Engineering an antibody Fv against a Microbacterium DUF3263 protein

The site on this DUF3263 domain-containing protein from Microbacterium posed a problem of mixed chemistry. Its helices and loops placed carboxylates, arginines and histidines beside nonpolar side chains, and covering such a surface means displacing water from groups that then need new partners. The structures and changes in binding described here were all predicted, not measured.

Target sequence: MAELKAPALLDFEARWGHHTGAKELAIMDDLDMRPARYYQLLTRAARSLDGIAHDPMTCRRVRDETATAA

Starting Fv: VH: QVQLQQPGAELVKPGASVKLSCKASGYDFLDSSMNWVKQRPGQGLEWIGNIFPLLNVINYNERFKSKATLTVDTSSSTAYMQLSSLTSDDSAVYYCARLVVKDKNSVYWGQGTLVTVSA VL: EIVMTQAAPSVPVTPGESVSISCRSSKSVVYSKGKNALYWFLQRPGQSPQLLIYRASNRASGVPDRFSGSGSGTAFTLRISRVEAEDVGVYYCLQNPEATATFGAGTKLELK

Structure prediction before any mutation:
Amino acid sequence: MAELKAPALLDFEARWGHHTGAKELAIMDDLDMRPARYYQLLTRAARSLDGIAHDPMTCRRVRDETATAA
Amino acid sequence: QVQLQQPGAELVKPGASVKLSCKASGYDFLDSSMNWVKQRPGQGLEWIGNIFPLLNVINYNERFKSKATLTVDTSSSTAYMQLSSLTSDDSAVYYCARLVVKDKNSVYWGQGTLVTVSA
Amino acid sequence: EIVMTQAAPSVPVTPGESVSISCRSSKSVVYSKGKNALYWFLQRPGQSPQLLIYRASNRASGVPDRFSGSGSGTAFTLRISRVEAEDVGVYYCLQNPEATATFGAGTKLELK
Repeated sequence: MAELKAPALLDFEARWGHHTGAKELAIMDDLDMRPARYYQLLTRAARSLDGIAHDPMTCRRVRDETATAA
Repeated sequence: QVQLQQPGAELVKPGASVKLSCKASGYDFLDSSMNWVKQRPGQGLEWIGNIFPLLNVINYNERFKSKATLTVDTSSSTAYMQLSSLTSDDSAVYYCARLVVKDKNSVYWGQGTLVTVSA
Repeated sequence: EIVMTQAAPSVPVTPGESVSISCRSSKSVVYSKGKNALYWFLQRPGQSPQLLIYRASNRASGVPDRFSGSGSGTAFTLRISRVEAEDVGVYYCLQNPEATATFGAGTKLELK
């Protein structure tokens, strides 16, 4: 059972944006998860109905960034 | 156990380029940024930049943007740094390091590669 | 870019003494409420750097409790109580609260 849900992941992404050392630290320290796990969950959240209903603009940015970076 | 494996030395000529390698093992290579650090003989540590392999996001120290190019090969879990237009100022030990720390066992340094630039 | 200043380039010490090494940043290194992206490393002669303190005040694995870190924001201190011969080397602070990281110039601990 995942501890964080799409709204919380998207709120964190909206605050932190661009991946930096500080974001890496915040993911591990504030969310208690590995960065790779965070981005896996974030990618799912950005495509979910709950995520899009919560923060459609952050979801769009995440979908755009994962499509071009992948 | 985490290991960052670097070649011990590179002897290169002024004006040439060199590509330094850092092979990672013992952790998920995609999961944390790889950092590069320069240390000239008798001098302090200088952060060059890092690369986050999962997203291929690169951050450079402004002083090294025209000198260093960071890449990764995710299939071999290897980070690379290319140094261009070498001069004697580039003679140094270059470390790769995993520096982002969640807990007390998450920081690891390579052994360093001694680059000697001589005519 | 955040500039990291270690005002003392060297500190002579007699074994058994306690010493403090300072590090100041030109900008806050807070990355989250109450959390500082500030690290201390020791580099012994001929060796790679070794992590001593992470997030300003937490000791790394295997680091004796005579090492302690304190401070927040822009001013930080590494304290070494009862210095031993093995503690000689250069101590670096490192900040990483933004896209780039910066080391201080180092403070060399020398036996007297």

Heavy- and light-chain residues carry the prefixes H: and L:, and target residues carry none. Numbering is sequential along each chain and follows no antibody scheme. Each variant was made from the incumbent, the best design so far, and compared with it.

(1) Swapping H:serine 33 to tyrosine in CDR-H1 made the Fv a far poorer predicted binder than the starting design. The serine had hydrogen-bonded to Glu24 through side chain and backbone. Tyrosine gave this up to rest on His19 and bond to its backbone, and L:Ser32 lost Asp30. The ring was probably too large to keep a hydroxyl near Glu24.

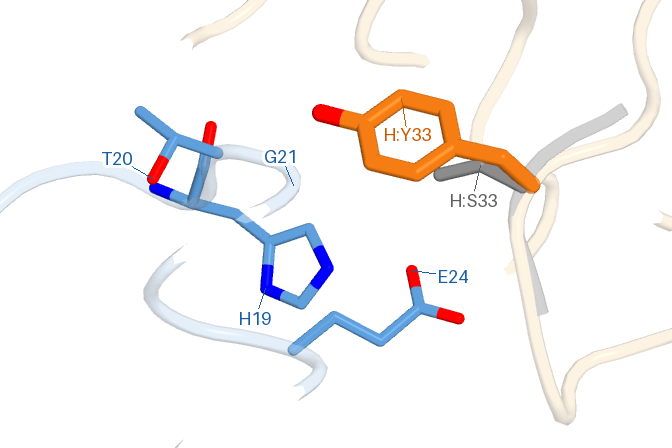
H:serine 33 to tyrosine near His19 and Glu24, with the old side chain gray, the new one orange and target residues blue. Only one of the repeated predictions is pictured each time, with dashes for its possible hydrogen bonds; only those that persist from model to model count as bonds in the text.

(2) The variant with L:proline 97 to isoleucine in CDR-L3 was a comparable predicted hit to the incumbent. Both residues only grazed Ala22, so the branched side chain found little to bury. Backbone hydrogen bonds appeared elsewhere, including one between L:Asn96 and Ala22, without evident benefit, and proline stayed.

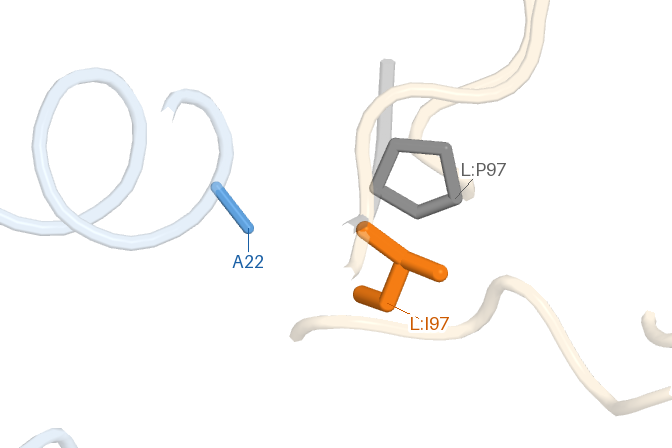
L:proline 97 to isoleucine, shown with Ala22.

(3) Predicted affinity following the swap of L:serine 32 to aspartate in CDR-L1 turned out lower. The serine had hydrogen-bonded to Asp30. Aspartate formed a salt bridge with Arg15 but brought its negative charge close to Asp30, and the repulsion and lost bond presumably outweighed the new ion pair.

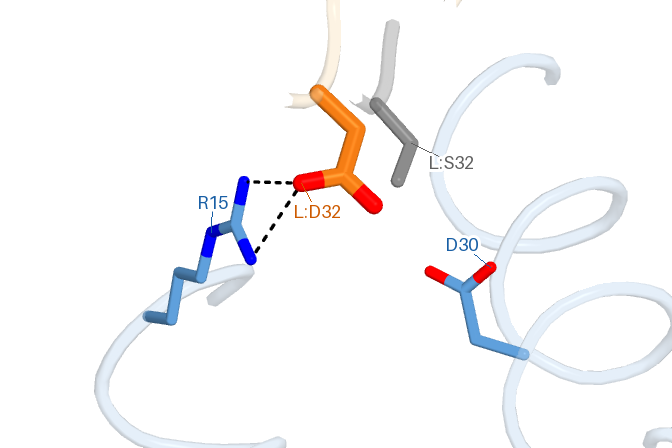
L:serine 32 to aspartate, shown with Arg15 and Asp30.

(4) The L:asparagine 96 to isoleucine variant was expected to show stronger binding, and it became the incumbent. In CDR-L3, the asparagine had only brushed Gly21 and Ala22. Isoleucine packed against Gly21, as did H:Val100. Glycine leaves the helix backbone exposed, and a nonpolar side chain probably covered this surface better than an amide.

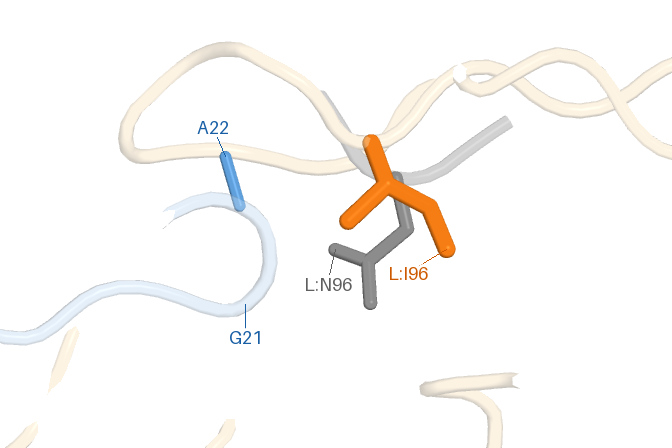
L:asparagine 96 to isoleucine, shown with Gly21 and Ala22.

(5) For H:valine 57 to serine in CDR-H2, the computed verdict was an improved binder, and the swap was kept. Valine had scarcely reached His18 and His19, whereas serine hydrogen-bonded to His18 and the His19 backbone. Although H:Phe52 lost its packing on Glu24, a neutral polar group seemed to suit this histidine loop.

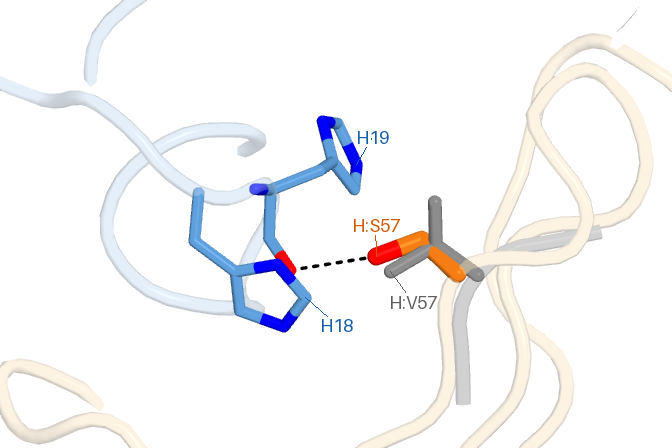
H:valine 57 to serine, shown with His18 and His19.

(6) Relative to the incumbent, H:aspartate 31 to leucine in CDR-H1 made a much poorer binder in the prediction. Leucine preserved the packing on Arg34 and Ala36, but lost the salt bridge to Arg34 and the hydrogen bond to the Ala36 backbone. H:Asp28 also lost its bridge to Arg34. Shape alone apparently could not replace the carboxylate.

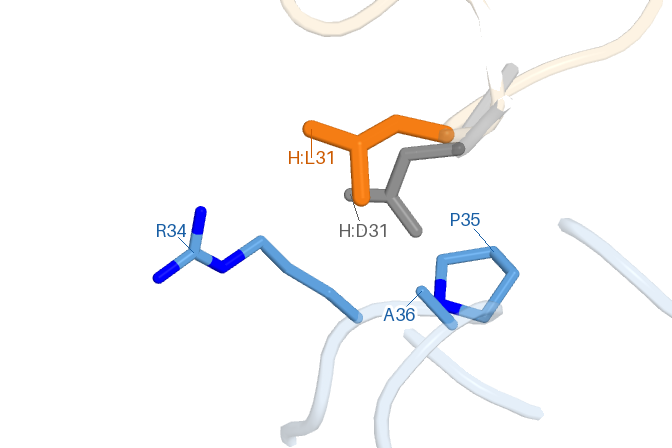
H:aspartate 31 to leucine, shown with Arg34, Pro35 and Ala36.

(7) With H:phenylalanine 52 to tryptophan in CDR-H2, the Fv was a far weaker computed hit. Both rings lay against His19, Pro35 and Tyr39, and the only loss was the packing of H:Val100 on Gly21. The contacts hardly explained so large a fall, though the bulkier indole may have fitted poorly.

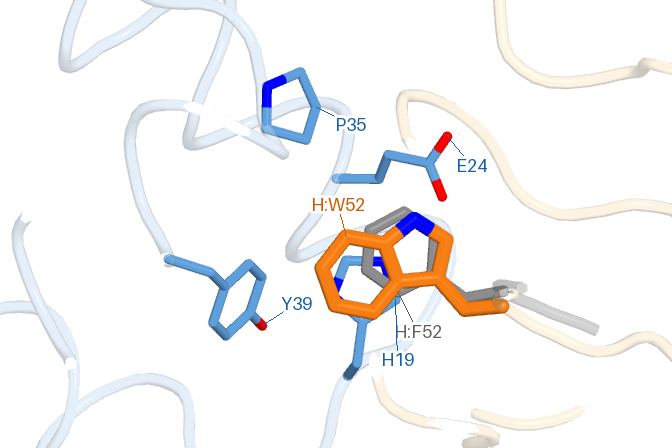
H:phenylalanine 52 to tryptophan, shown with His19, Pro35 and Tyr39.

(8) Modelled affinity after swapping H:leucine 55 to tyrosine in CDR-H2 was lower. Tyrosine retained the contact with Tyr39 and extended to Thr66 and Ala69. However, H:Asp31 and H:Leu54 stopped packing on Ala36, and H:Val100 on Gly21. The added reach seemed to come at the expense of the fit elsewhere.

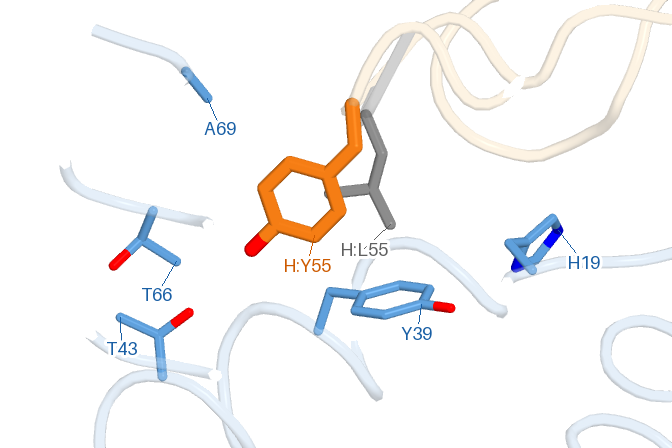
H:leucine 55 to tyrosine, shown with Tyr39, Thr66 and Ala69.

(9) The L:alanine 101 to glutamate variant was predicted to bind more strongly and replaced the incumbent. This CDR-L3 alanine had made no lasting contact with the target. Glutamate merely skimmed Gly21, and L:Tyr31 lost its packing on Ala26, so direct contacts did not account for the gain.

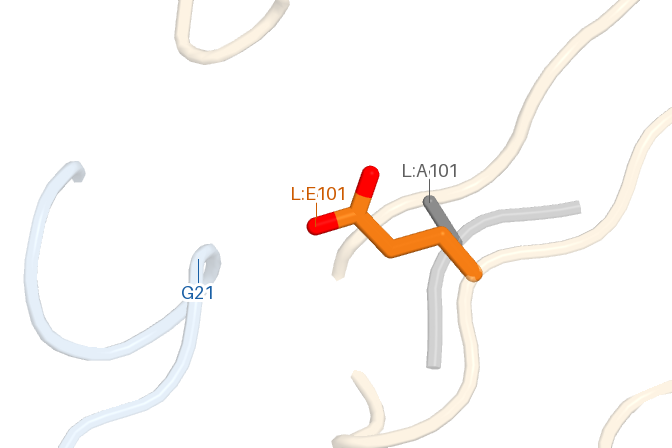
L:alanine 101 to glutamate, shown with Gly21.

(10) For L:glutamate 101 to arginine, the predicted verdict was a severely impaired binder. Arginine only brushed Gly21 and Ala22, and nothing else changed at the interface. The order of glutamate, alanine and arginine suggested a preference for negative charge, perhaps acting at a distance or within the Fv, but no contact established this.

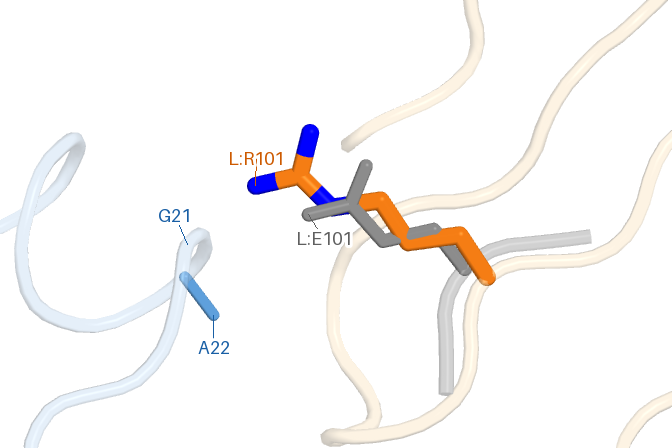
L:glutamate 101 to arginine, shown with Gly21 and Ala22.

(11) Swapping H:lysine 102 to tyrosine in CDR-H3 gave an equivalent predicted binder. Lysine had packed on Met28, hydrogen-bonded to its backbone and formed a salt bridge with Asp32. Tyrosine simply lay against Met28 and Asp29, while H:Ser32 gained a hydrogen bond to Arg34. The gains apparently balanced the losses, and lysine remained.

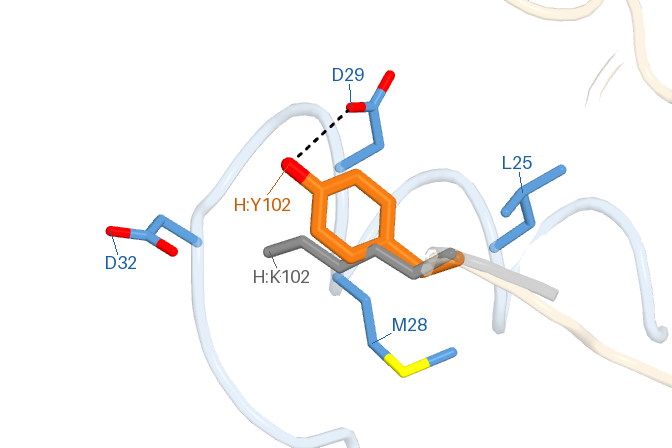
H:lysine 102 to tyrosine, shown with Met28, Asp29 and Asp32.

(12) The Fv with H:serine 57 to lysine was a weaker hit by computation. In this incumbent, the serine only grazed His18 and His19, and nearby H:Asn59 hydrogen-bonded to His18. Lysine packed on both histidines, but that bond disappeared, as did the packing of L:Tyr31 on Asp29. A long, charged side chain may have disturbed the loop's polar contacts.

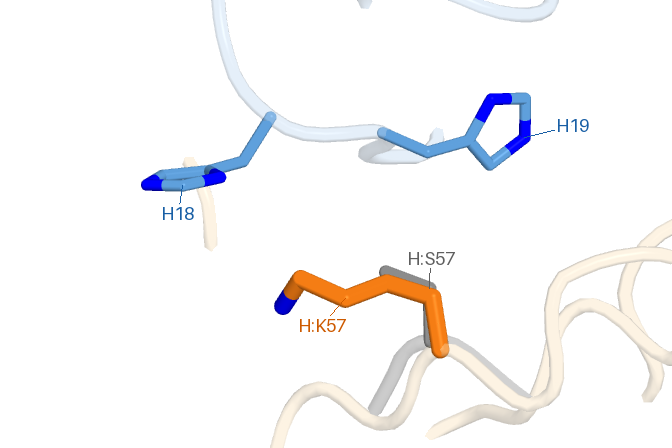
H:serine 57 to lysine, shown with His18 and His19.

(13) After the combined swaps of H:aspartate 28 to glycine, H:aspartate 31 to arginine, H:asparagine 50 to isoleucine and H:leucine 55 to valine, predicted affinity turned out far lower. In CDR-H2, H:Ile50 gained packing on His19 and Thr20, and H:Val55 touched Thr66 as well as Tyr39. Both CDR-H1 salt bridges to Arg34 vanished, along with the backbone bond from H:Ser33 to Glu24 and the bond from H:Asn59 to His18. No swap could be blamed alone, although removing H:Asp31 had already been costly in variant 6.

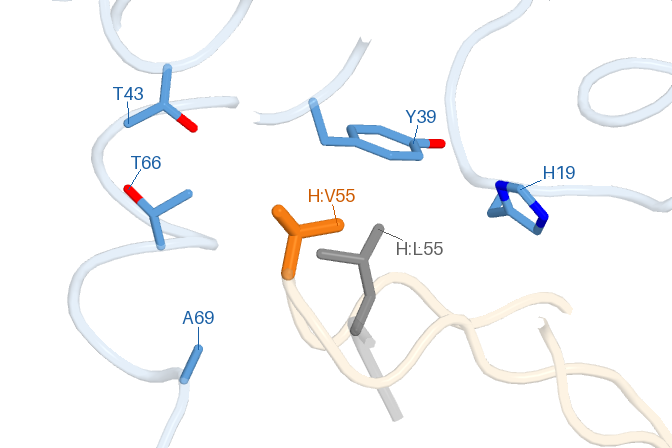
H:leucine 55 to valine, shown with Tyr39 and Thr66.

(14) The L:tyrosine 31 to glutamate variant was expected to bind on par with the incumbent. Like the CDR-L1 tyrosine, glutamate packed on Leu25 and Asp29, but it lost the hydrogen bond to Asp29 and placed negative charge near Asp29 and Asp30. L:Lys35 also lost its bridge to Asp30. New packing by H:Asn59 on Thr20 and L:Lys33 on Asp30 may have compensated. Tyrosine was retained.

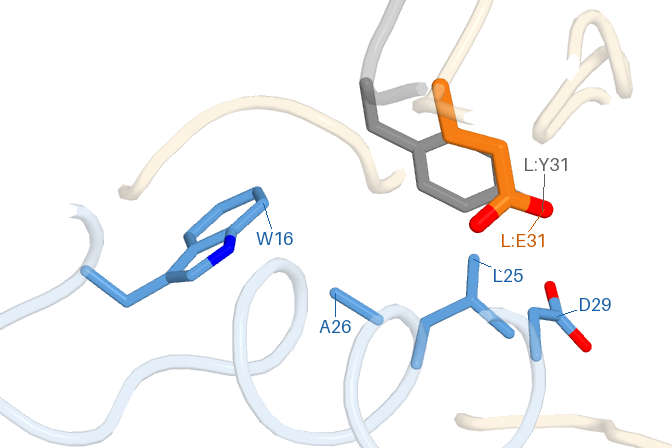
L:tyrosine 31 to glutamate, shown with Leu25 and Asp29.

(15) For H:asparagine 59 to histidine in CDR-H2, the modelled verdict was an impaired binder. Histidine kept the hydrogen bond to the His19 backbone but lost that to His18, a loss also seen in variant 12. Although H:Phe52 regained packing on Glu24, the amide seemed the better match for this loop.

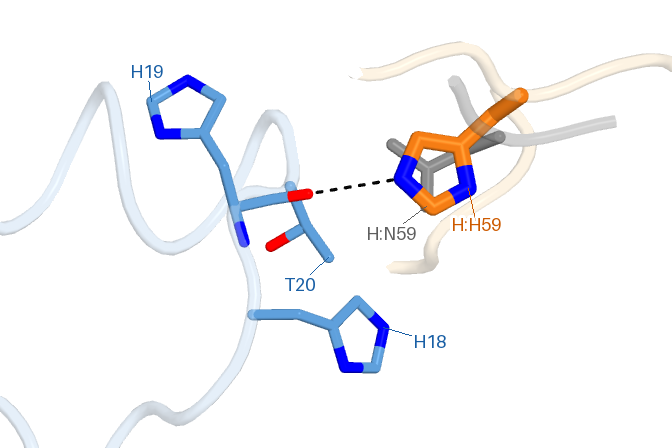
H:asparagine 59 to histidine, shown with His18, His19 and Thr20.

(16) Swapping H:valine 100 to histidine in CDR-H3 left the Fv an equivalent binder in the calculation. Histidine preserved the packing on Gly21, Glu24 and Leu25 and added a hydrogen bond to Glu24, while L:Ile96 reached Leu25. The new bond may only have repaid the cost of stripping water from the imidazole, and valine stayed.

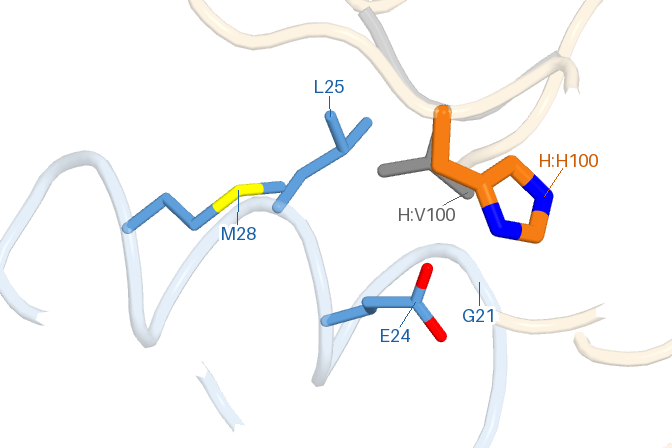
H:valine 100 to histidine, shown with Gly21, Glu24 and Leu25.

(17) The variant combining H:serine 33 to threonine, H:serine 57 to histidine, L:lysine 33 to arginine and L:proline 97 to serine was a stronger predicted hit and became the incumbent. H:Thr33 kept the hydrogen bonding to Glu24 and added packing against it. H:His57 lay against His18 and His19 and bonded to the His19 backbone. L:Arg33 in CDR-L1 made no persistent contact, L:Ser97 only grazed Ala22, and L:Ile96 shifted from Gly21 to Leu25. The heavy-chain swaps offered the more visible explanation, but none of the swaps was tested alone.

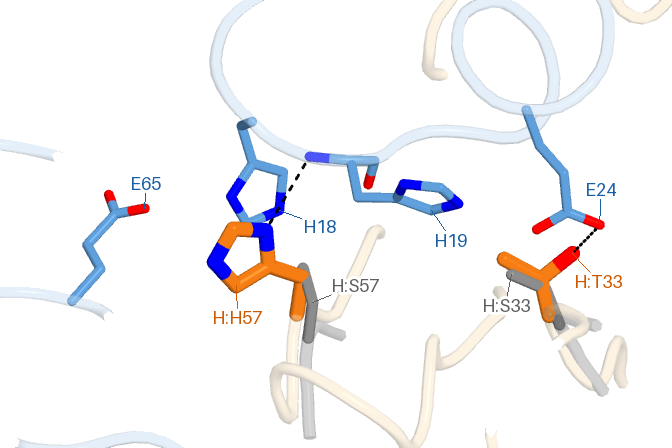
H:serine 57 to histidine and H:serine 33 to threonine, shown with His18, His19 and Glu24.

(18) Computed affinity following L:tyrosine 31 to arginine was essentially unchanged, and the swap was not kept. Arginine still packed on Leu25 and traded the tyrosine's other contacts, with Ala26 and Asp29, for salt bridges to Asp29 and Asp30. L:Lys35 lost its own bridge to Asp29, so the ion pairing was partly just reassigned. With variant 14, this suggested a position tolerant of either charge.

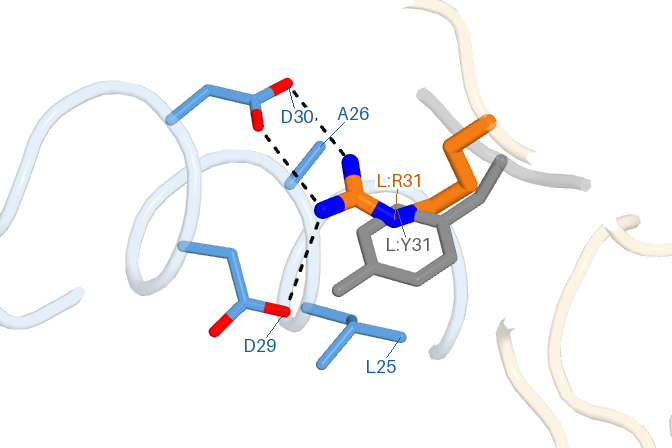
L:tyrosine 31 to arginine, shown with Leu25, Asp29 and Asp30.

The best design overall was variant 17, which was predicted to bind far better than the starting Fv, through a confidently modelled interface. It differed from the start at H:Thr33, H:His57, L:Arg33, L:Ile96, L:Ser97 and L:Glu101.

Final Fv: VH: QVQLQQPGAELVKPGASVKLSCKASGYDFLDSTMNWVKQRPGQGLEWIGNIFPLLNHINYNERFKSKATLTVDTSSSTAYMQLSSLTSDDSAVYYCARLVVKDKNSVYWGQGTLVTVSA VL: EIVMTQAAPSVPVTPGESVSISCRSSKSVVYSRGKNALYWFLQRPGQSPQLLIYRASNRASGVPDRFSGSGSGTAFTLRISRVEAEDVGVYYCLQISEATETFGAGTKLELK

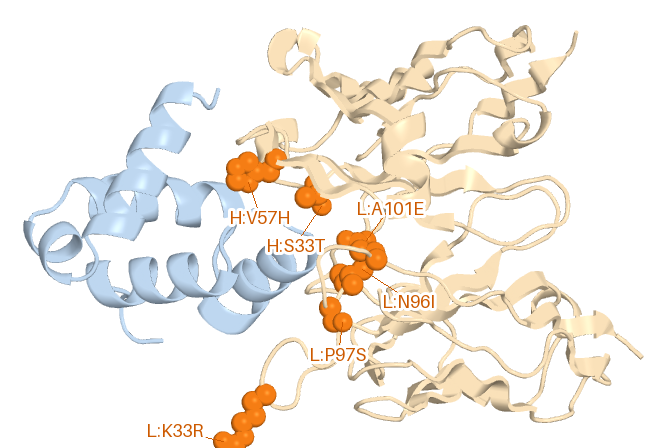
The final complex, with the target pale blue, the binder pale orange and side chains differing from the start as orange spheres.

For this target, the predictions favored a carboxylate at H:31 facing Arg34 and the Ala36 backbone, and a small hydroxyl side chain at H:33 facing Glu24. Against His19, Pro35 and Tyr39, they preferred phenylalanine at H:52 to a larger ring, with leucines at H:54 and H:55 covering Tyr39. The His18 and His19 loop suited asparagine at H:59 and serine or, in combination, histidine at H:57. Isoleucine at L:96 and valine at H:100 covered the helix around Gly21 and Leu25. The acidic patch of Asp29, Asp30 and Asp32 was met by L:Ser32, L:Lys35, L:Arg55 and H:Lys102, although H:102, like H:100 and L:31, tolerated other chemistry. Glutamate was favored at L:101 for reasons the contacts left open.

The predictions argued against bulkier aromatics at H:33, H:52 and H:55, loss of the H:31 carboxylate, histidine at H:59, aspartate at L:32, lysine at H:57 and arginine at L:101. Added contacts were generally not expected to help when they displaced existing ones.